# Reshaping a nanobody against a PRD domain-containing protein

The target is a PRD domain-containing protein from Anaerostipes hadrus, possibly just one domain of it. Its site is a largely helical surface that mixes aromatic, aliphatic and charged side chains.

Target sequence: MNQITELINTVLQIVRIHFKIDLNEESISYERFLTHLKFFAARVFDHMEYKDTMQEIYKVMVEQNENAFSGVKKIAEYIKKQYNYKLTIDEQLYLLIHIKRILDEQTK

Starting binder, a nanobody of 116 residues: EVKLVESGGGLVQPGGSLRLSCAASGSIRIIAFIGWYRQTPGKQRDLVADIERRGDTWYGDSVKGRFTISRDNTKNTVYLQMNSLKPEDTAVYYCYGLDYNLQKYWGQGTQVTVSS

The predicted pose of the binder on its target:
């Protein structure tokens, strides 16, 4: 469990620092983000691979969401360096929507 | 276009159970989450639960332990099993979908009434 906790805490720090935001830890949006980070972390360490069926949507979302995706890239780099695991495009899209949700909710 | 069709609402006694269904059709590949909001008269819609396309779930505090959300990907249908229902659960329940651009899609709503 220590690796899951370490990953989650580091991702939260990357989000705070990269996007220069305060995360309101008492908010529903933070609790929801944390809940989904727990699912994400568990899948990273289980190495559950999904077929990359989202390639076309991925290309569009990256182009339309450069700011949010820059944070996804930082997280992907951390995970590759620390755990030697390359995030799939489906996993990157998962991070993207949750980062978009927390940014949207925390910047009003 | 995305279409969401709810079913399964009705009248039930306190302590009873209901199962809501939300059938999704159309351009559903762009939908990251499907779930349920509920609304009582004069109040804003509250998020009850949602489920991500690979099965990750979230529940509001007032329904944790009593409600279970699930999905059947072969039918593109999301279910909300509501157990131990209370009068406070009385509301119109709306299926919603959330796409990767944070746009919400809404069903027409189904009434759930918990009353003696």
């Amino acid at each position: 469990m220590n690796q899951i906790t370490e990953l989650i805490n580091t991702v939260l720090q990357i989000v705070r620092i990269h996007f220069k935001i305060d995360l309101n830890e008492e908010s529903i949006s933070y609790e929801r983000f944390l809940t989904h980070l727990k699912f994400f972390a568990a899948r990273v360490f289980d190495h559950m691979e999904y077929k990359d069926t989202m390639q076309e949507i991925y290309k569009v979302m990256v182009e339309q969401n450069e700011n949010a995706f820059s944070g996804v890239k930082k997280i992907a780099e951390y995970i590759k360096k620390q755990y030697n695991y390359k995030l799939t495009i489906d996993e990157q899209l998962y991070l993207l929507i949750h980062i978009k949700r927390i940014l949207d909710e925390q910047t009003k | 276009e995305v279409k969401l069709v709810e079913s399964g609402g009705g009248l039930v006694q306190p302590g009873g159970s209901l199962r809501l269904s939300c059938a999704a059709s159309g351009s559903i590949r762009i939908i990251a989450f499907i779930g349920w909001y509920r609304q009582t008269p004069g109040k804003q819609r509250d998020l009850v639960a949602d489920i991500e396309r690979r099965g990750d779930t979230w529940y509001g505090d007032s329904v944790k332990g009593r409600f279970t959300i699930s999905r059947d990907n072969t039918k593109n249908t999301v279910y909300l099993q509501m157990n131990s229902l209370k009068p406070e659960d009385t509301a119109v329940y709306y299926c919603y979908g959330l796409d990767y651009n944070l746009q919400k899609y809404w069903g027409q709503g189904t009434q759930v009434t918990v009353s003696s």

All structures and outcomes here are computed, and none is confirmed by experiment. Numbering is sequential along each chain, without an antibody scheme. Each variant is made from, and compared with, the parent sequence, meaning the best design so far. Mutations are always in the binder.

## The CDR1 and CDR2 surface

Problem: Is predicted binding worse or better with Asp56→Tyr?

Solution: Worse. In CDR2, Asp56 forms a salt bridge with target Arg43, hydrogen-bonds to target Tyr94 and lies against target Phe39. The variant has no reliable pose, but losing the charge pair plausibly costs more than the ring returns in this parent.

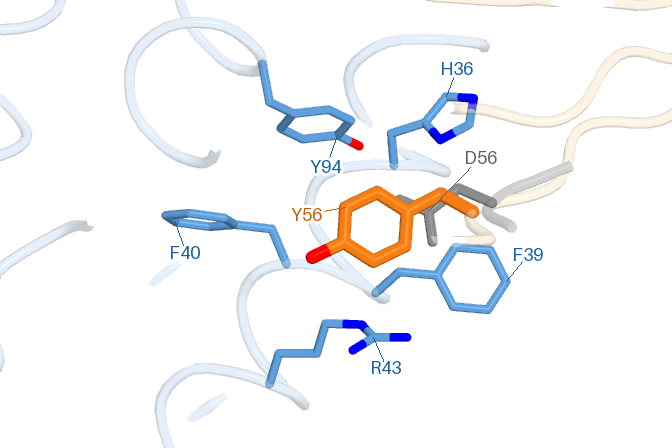
Asp56→Tyr near target Phe39, Arg43 and Tyr94, with the old side chain gray, the new one orange and target residues blue. Throughout, dashed lines are the polar contacts of just the one model drawn; the text goes by what most predictions agree on, which may be fewer bonds.

Problem: What is the expected binding outcome of Phe33→Ser?

Solution: Probably diminished binding. The CDR1 ring rests against target His36, Ile97 and His98. Small, polar serine presumably leaves that space unfilled, although its placement is uncertain.

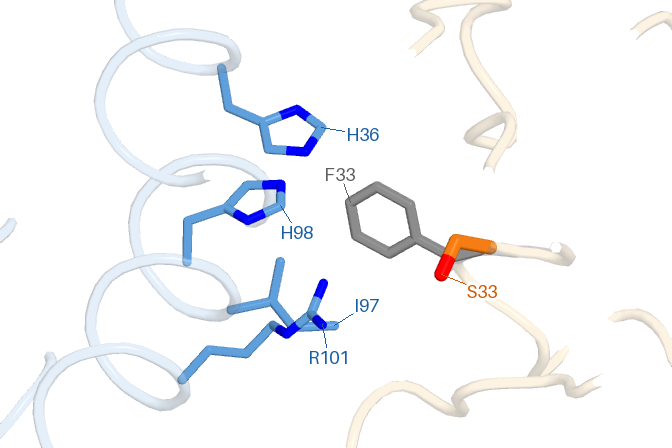
Phe33→Ser with target His36, Ile97, His98 and Arg101.

Problem: Gain, loss or no change from Trp58→Lys?

Solution: A large predicted loss. Trp58 in CDR2 covers target Ile28, Arg32 and Thr35 and hydrogen-bonds to target Glu31. No dependable complex emerges. Lysine lacks the broad flat face and may also repel target Arg32.

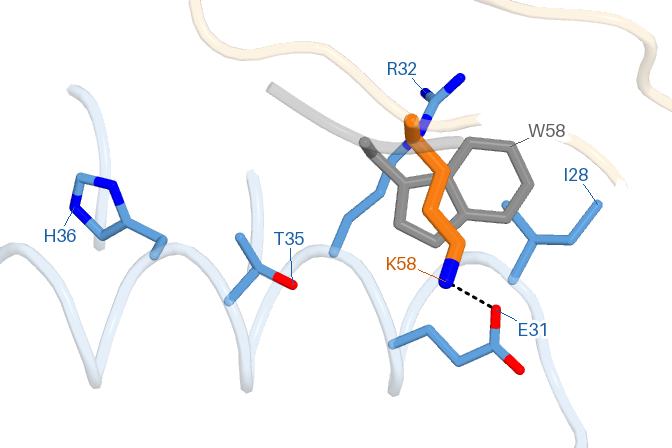
Trp58→Lys with target Ile28, Glu31, Arg32 and Thr35.

Problem: After Ile30→Val/Ala32→Met/Asp56→Thr/Leu102→Thr, is the binder predicted to attach better?

Solution: No, far less well, with no settled pose. In CDR1, Ile30 and Ala32 only graze target Ile57 and Ile97, respectively. Likelier costs are the Asp56 salt bridge and the packing of CDR3 Leu102, but the mutations cannot be judged separately.

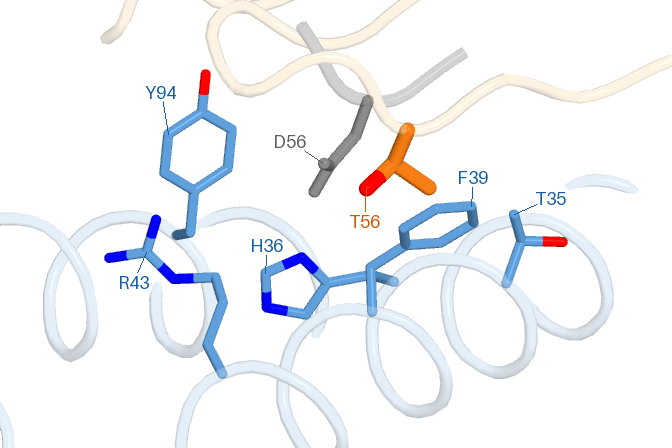
Asp56→Thr with target Phe39, Arg43 and Tyr94.

## CDR3 and its neighbouring loops

Problem: Is modelled binding worse or better with Leu102→Glu?

Solution: Much worse. Leu102 nestles among target Ile97, Lys100, Arg101 and Asp104. The positive neighbours might seem to invite glutamate, but their long hydrocarbon stems may prefer a nonpolar partner. The variant yields no trustworthy geometry to check this.

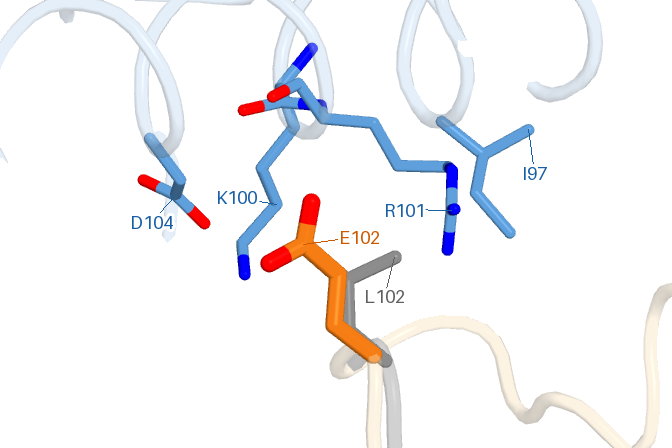
Leu102→Glu with target Ile97, Lys100, Arg101 and Asp104.

Problem: What is the expected outcome of Arg29→Leu/Phe33→Gly/Asn101→Leu/Leu102→Lys?

Solution: Probably greatly diminished binding, and the pose is unresolved. The mutations remove the CDR1 Arg29 salt bridge to target Glu56, the Phe33 ring and the CDR3 Asn101 hydrogen bond to target Lys100. They also put a charge at binder position 102. Any of these could contribute.

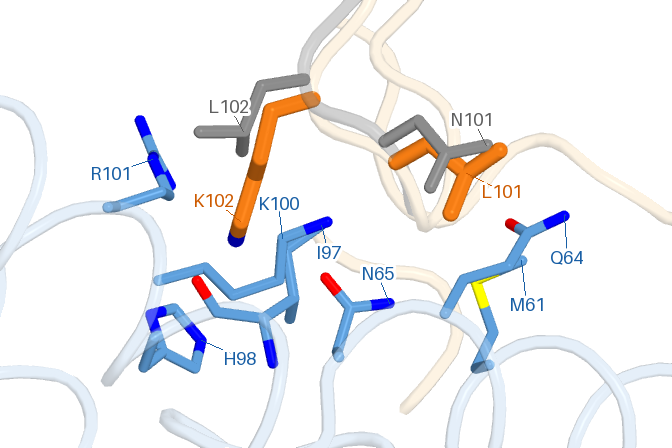
Asn101→Leu/Leu102→Lys, laid onto the parent's pose, with target Met61, Ile97, Lys100 and Arg101.

Problem: Gain, loss or no change from Leu102→Arg?

Solution: A large predicted loss, again without a credible pose. Arginine could pair with target Asp104 but would sit beside target Lys100 and Arg101. Since either charge does badly, leucine's compact nonpolar shape seems to be what matters.

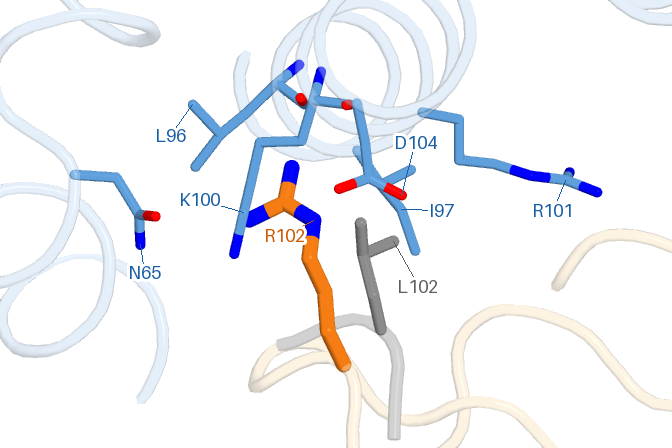
Leu102→Arg, laid onto the parent's pose, with target Ile97, Lys100, Arg101 and Asp104.

Problem: Does the prediction show better attachment after Phe33→Tyr/Asp56→Ser/Thr57→Tyr/Leu98→Ile?

Solution: No, it shows poorer attachment. Binder position 33 gains a hydroxyl, 56 loses its charge, and 57, which skims target Thr35, His36 and Phe39, becomes bulky. CDR3 Leu98, lying against target Arg101, changes its branching. With the placement uncertain, no single cause stands out.

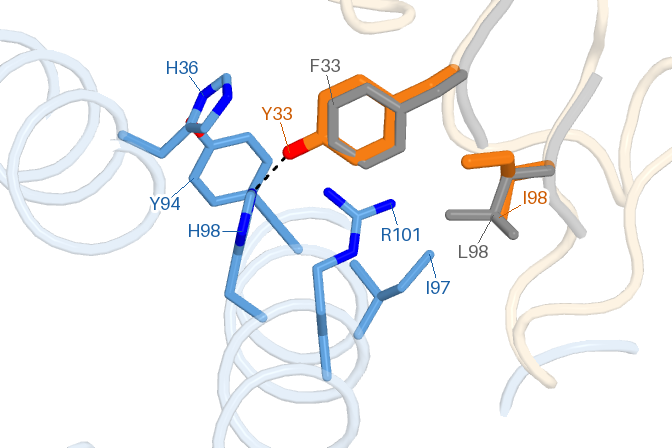
Phe33→Tyr/Leu98→Ile with target His36, Ile97, His98 and Arg101.

Problem: Is predicted binding worse or better with Asp99→Trp?

Solution: Worse. Asp99 in CDR3 only brushes target Ile97, and the variant has no firm pose, so contacts do not explain the result. A bulky ring might disturb the loop's shape.

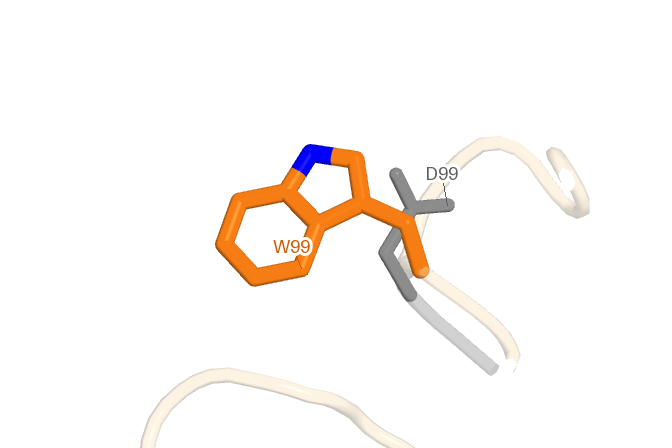
Asp99→Trp, with no target residue close enough to be drawn.

Problem: What is the expected outcome of Glu52→Asp/Asp56→His/Leu98→Lys/Leu102→Arg?

Solution: Probably much weaker binding, with no convincing complex. CDR2 Glu52, which touches target Tyr94, is shortened, Asp56 loses its negative charge, and positive side chains replace the leucines beside target Arg101. Leu102→Arg is very costly alone and could suffice as the cause.

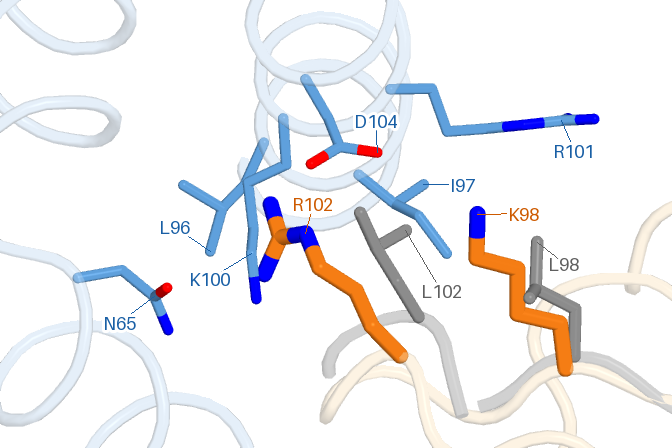
Leu98→Lys/Leu102→Arg, laid onto the parent's pose, with target Ile97, Lys100, Arg101 and Asp104.

## CDR1 beside target Ile57

Problem: Gain, loss or no change from Ile30→Val?

Solution: Essentially no predicted change. Ile30 just reaches target Ile57, and the shorter valine keeps no consistent contact. Binder Asn101 also slips off target Met61. Neither contact appears to contribute much, and the parent stays.

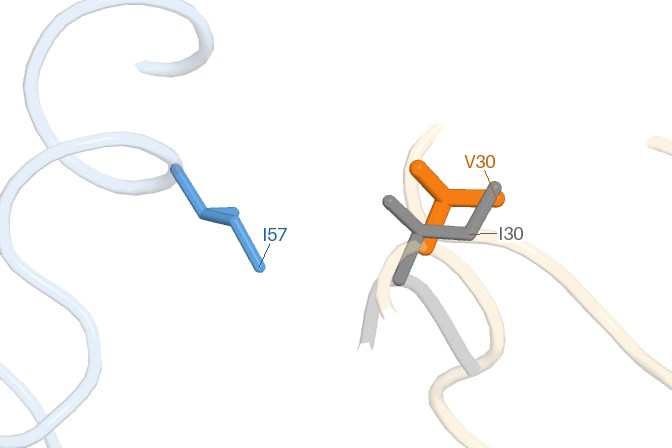
Ile30→Val with target Ile57.

Problem: After Ile30→Trp, is the binder expected to attach better?

Solution: Yes, it is predicted to attach better. The larger ring settles against target Ile57 and Val60. This added nonpolar contact apparently outweighs binder Asn101 losing both target Met61 and its hydrogen bond to target Lys100. The variant becomes the parent sequence.

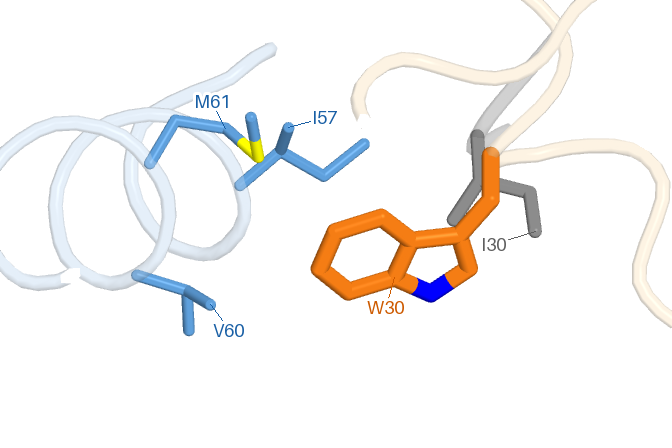
Ile30→Trp with target Ile57, Val60 and Met61.

## Around target Tyr94 and Arg101

Problem: Is modelled binding worse or better with Asp56→Tyr in the Trp30 parent?

Solution: Worse. Tyr56 keeps contact with target Phe39 but gives up the salt bridge to target Arg43 and the hydrogen bond to target Tyr94. Binder Ala32 and Phe33 now meet target Tyr94, Ala32 with a backbone hydrogen bond. However, Phe33 leaves target His98 and Arg101, and binder Asp50 loses its salt bridge to that arginine. The ring seems to gain too little here to compensate.

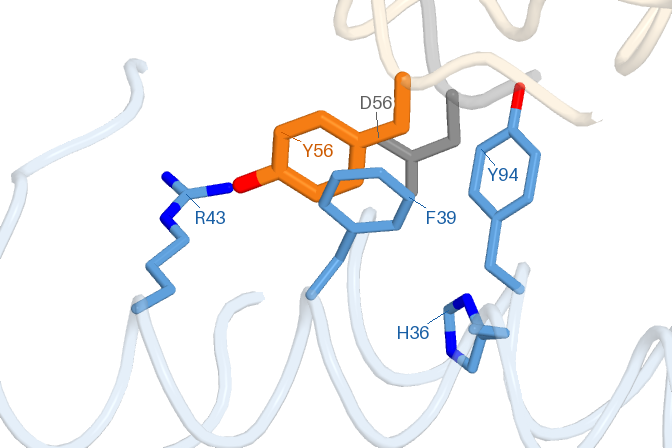
Asp56→Tyr with target His36, Phe39, Arg43 and Tyr94.

Problem: What is the expected outcome of Leu98→Gln?

Solution: Probably improved binding. Leucine leans on target Arg101, whereas glutamine makes only glancing contact, so direct packing does not explain the gain. Binder Asp50 acquires a salt bridge with target Arg32, which may help, and a polar amide may suit these charged surroundings. The parent now carries Trp30 and Gln98.

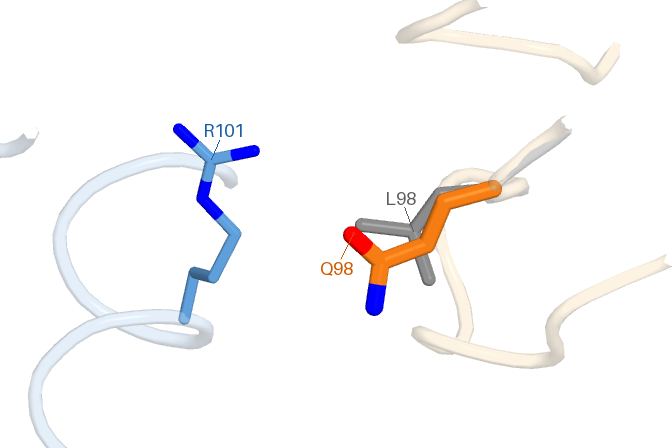
Leu98→Gln with target Arg101.

Problem: Gain, loss or no change from Ala32→Phe/Phe33→Tyr/Asp56→Ser/Leu102→Gly?

Solution: A large predicted loss, and the binder cannot be placed reliably. Added CDR1 bulk may crowd target Ile97. Serine cannot form the salt bridge to target Arg43, and glycine has no side chain to lay against target Lys100 and Arg101. Their separate effects are unknown.

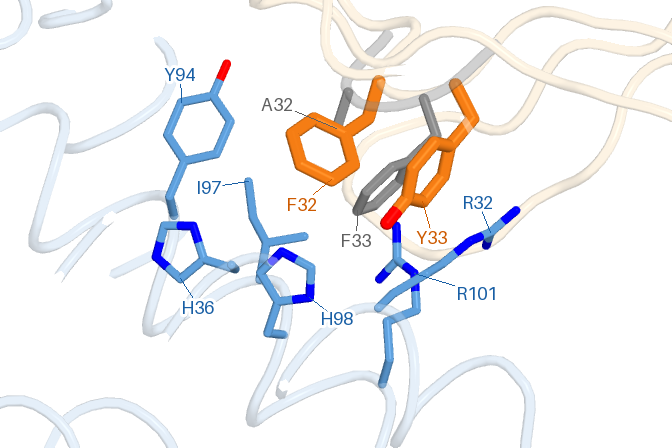
Ala32→Phe/Phe33→Tyr with target Tyr94, Ile97, His98 and Arg101.

Problem: Is better attachment predicted after Trp30→Ile/Arg54→Leu/Asp56→Tyr/Tyr100→Phe?

Solution: Yes, far better, and all four mutations are kept. In CDR2, Leu54 contacts target Asp90 and Tyr94, where Arg54 met only the tyrosine. Tyr56 trades aspartate's polar bonds for target His36 and Phe40 while keeping target Phe39. In CDR3, Phe100 retains target Met54, Ile57, Met61, Leu93 and Ile97 and adds Tyr94, though the backbone hydrogen bond to target Lys100 goes. Binder Ala32 and Phe33 also close on target Tyr94.

The restored Ile30 makes no lasting contact, and salt bridges vanish from binder Arg29, Asp50 and Lys64 to target Glu56, Arg101 and Glu31, respectively. Broader nonpolar and aromatic packing plausibly outweighs these losses. Tyr56, twice unfavorable alone, may fit better once nearby Arg54 is gone, but no variant isolates that pairing or assigns the credit.

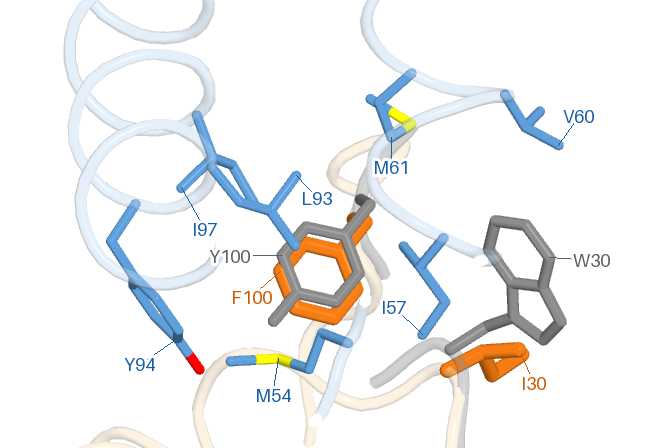
Trp30→Ile/Tyr100→Phe with target Met54, Ile57, Val60, Met61, Leu93, Tyr94 and Ile97.

## The whole interface

The best design carries Arg54→Leu/Asp56→Tyr/Leu98→Gln/Tyr100→Phe relative to the start. It is predicted to bind far better, with a confidently modelled interface.

Final sequence: EVKLVESGGGLVQPGGSLRLSCAASGSIRIIAFIGWYRQTPGKQRDLVADIERLGYTWYGDSVKGRFTISRDNTKNTVYLQMNSLKPEDTAVYYCYGQDFNLQKYWGQGTQVTVSS

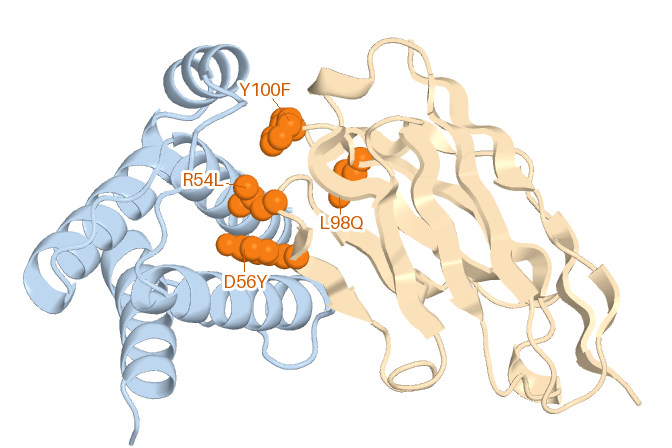
The final complex, with the target pale blue, the binder pale orange and side chains that differ from the start as orange spheres.

## What this target wants

The predictions favor close packing around target Tyr94 and Ile97. Binder Phe33 and Phe100 bring rings to both, with Phe100 extending into the nonpolar patch around target Met54, Ile57 and Met61. Binder Ala32, Glu52, Arg53 and Leu54 also surround target Tyr94. On the flanks, the predictions favor a broad ring at binder position 58, over target Ile28 and Arg32, and leucine at 102, against target Lys100 and Arg101.

Polar binder residues complete the modelled fit: Glu52 hydrogen-bonds to target His36 and His98, Gln98 hydrogen-bonds to target Arg101, and Asp50 pairs with target Arg32.

Some preferences depend on context. Binder position 56 does better as aspartate when changed alone, with tyrosine favored only within the final combination. Tryptophan at 30 helps by itself, but the best design does without it.

The predictions argue against serine at binder position 33, lysine at 58, tryptophan at 99 and either charge at 102, even where an oppositely charged target residue lies close by.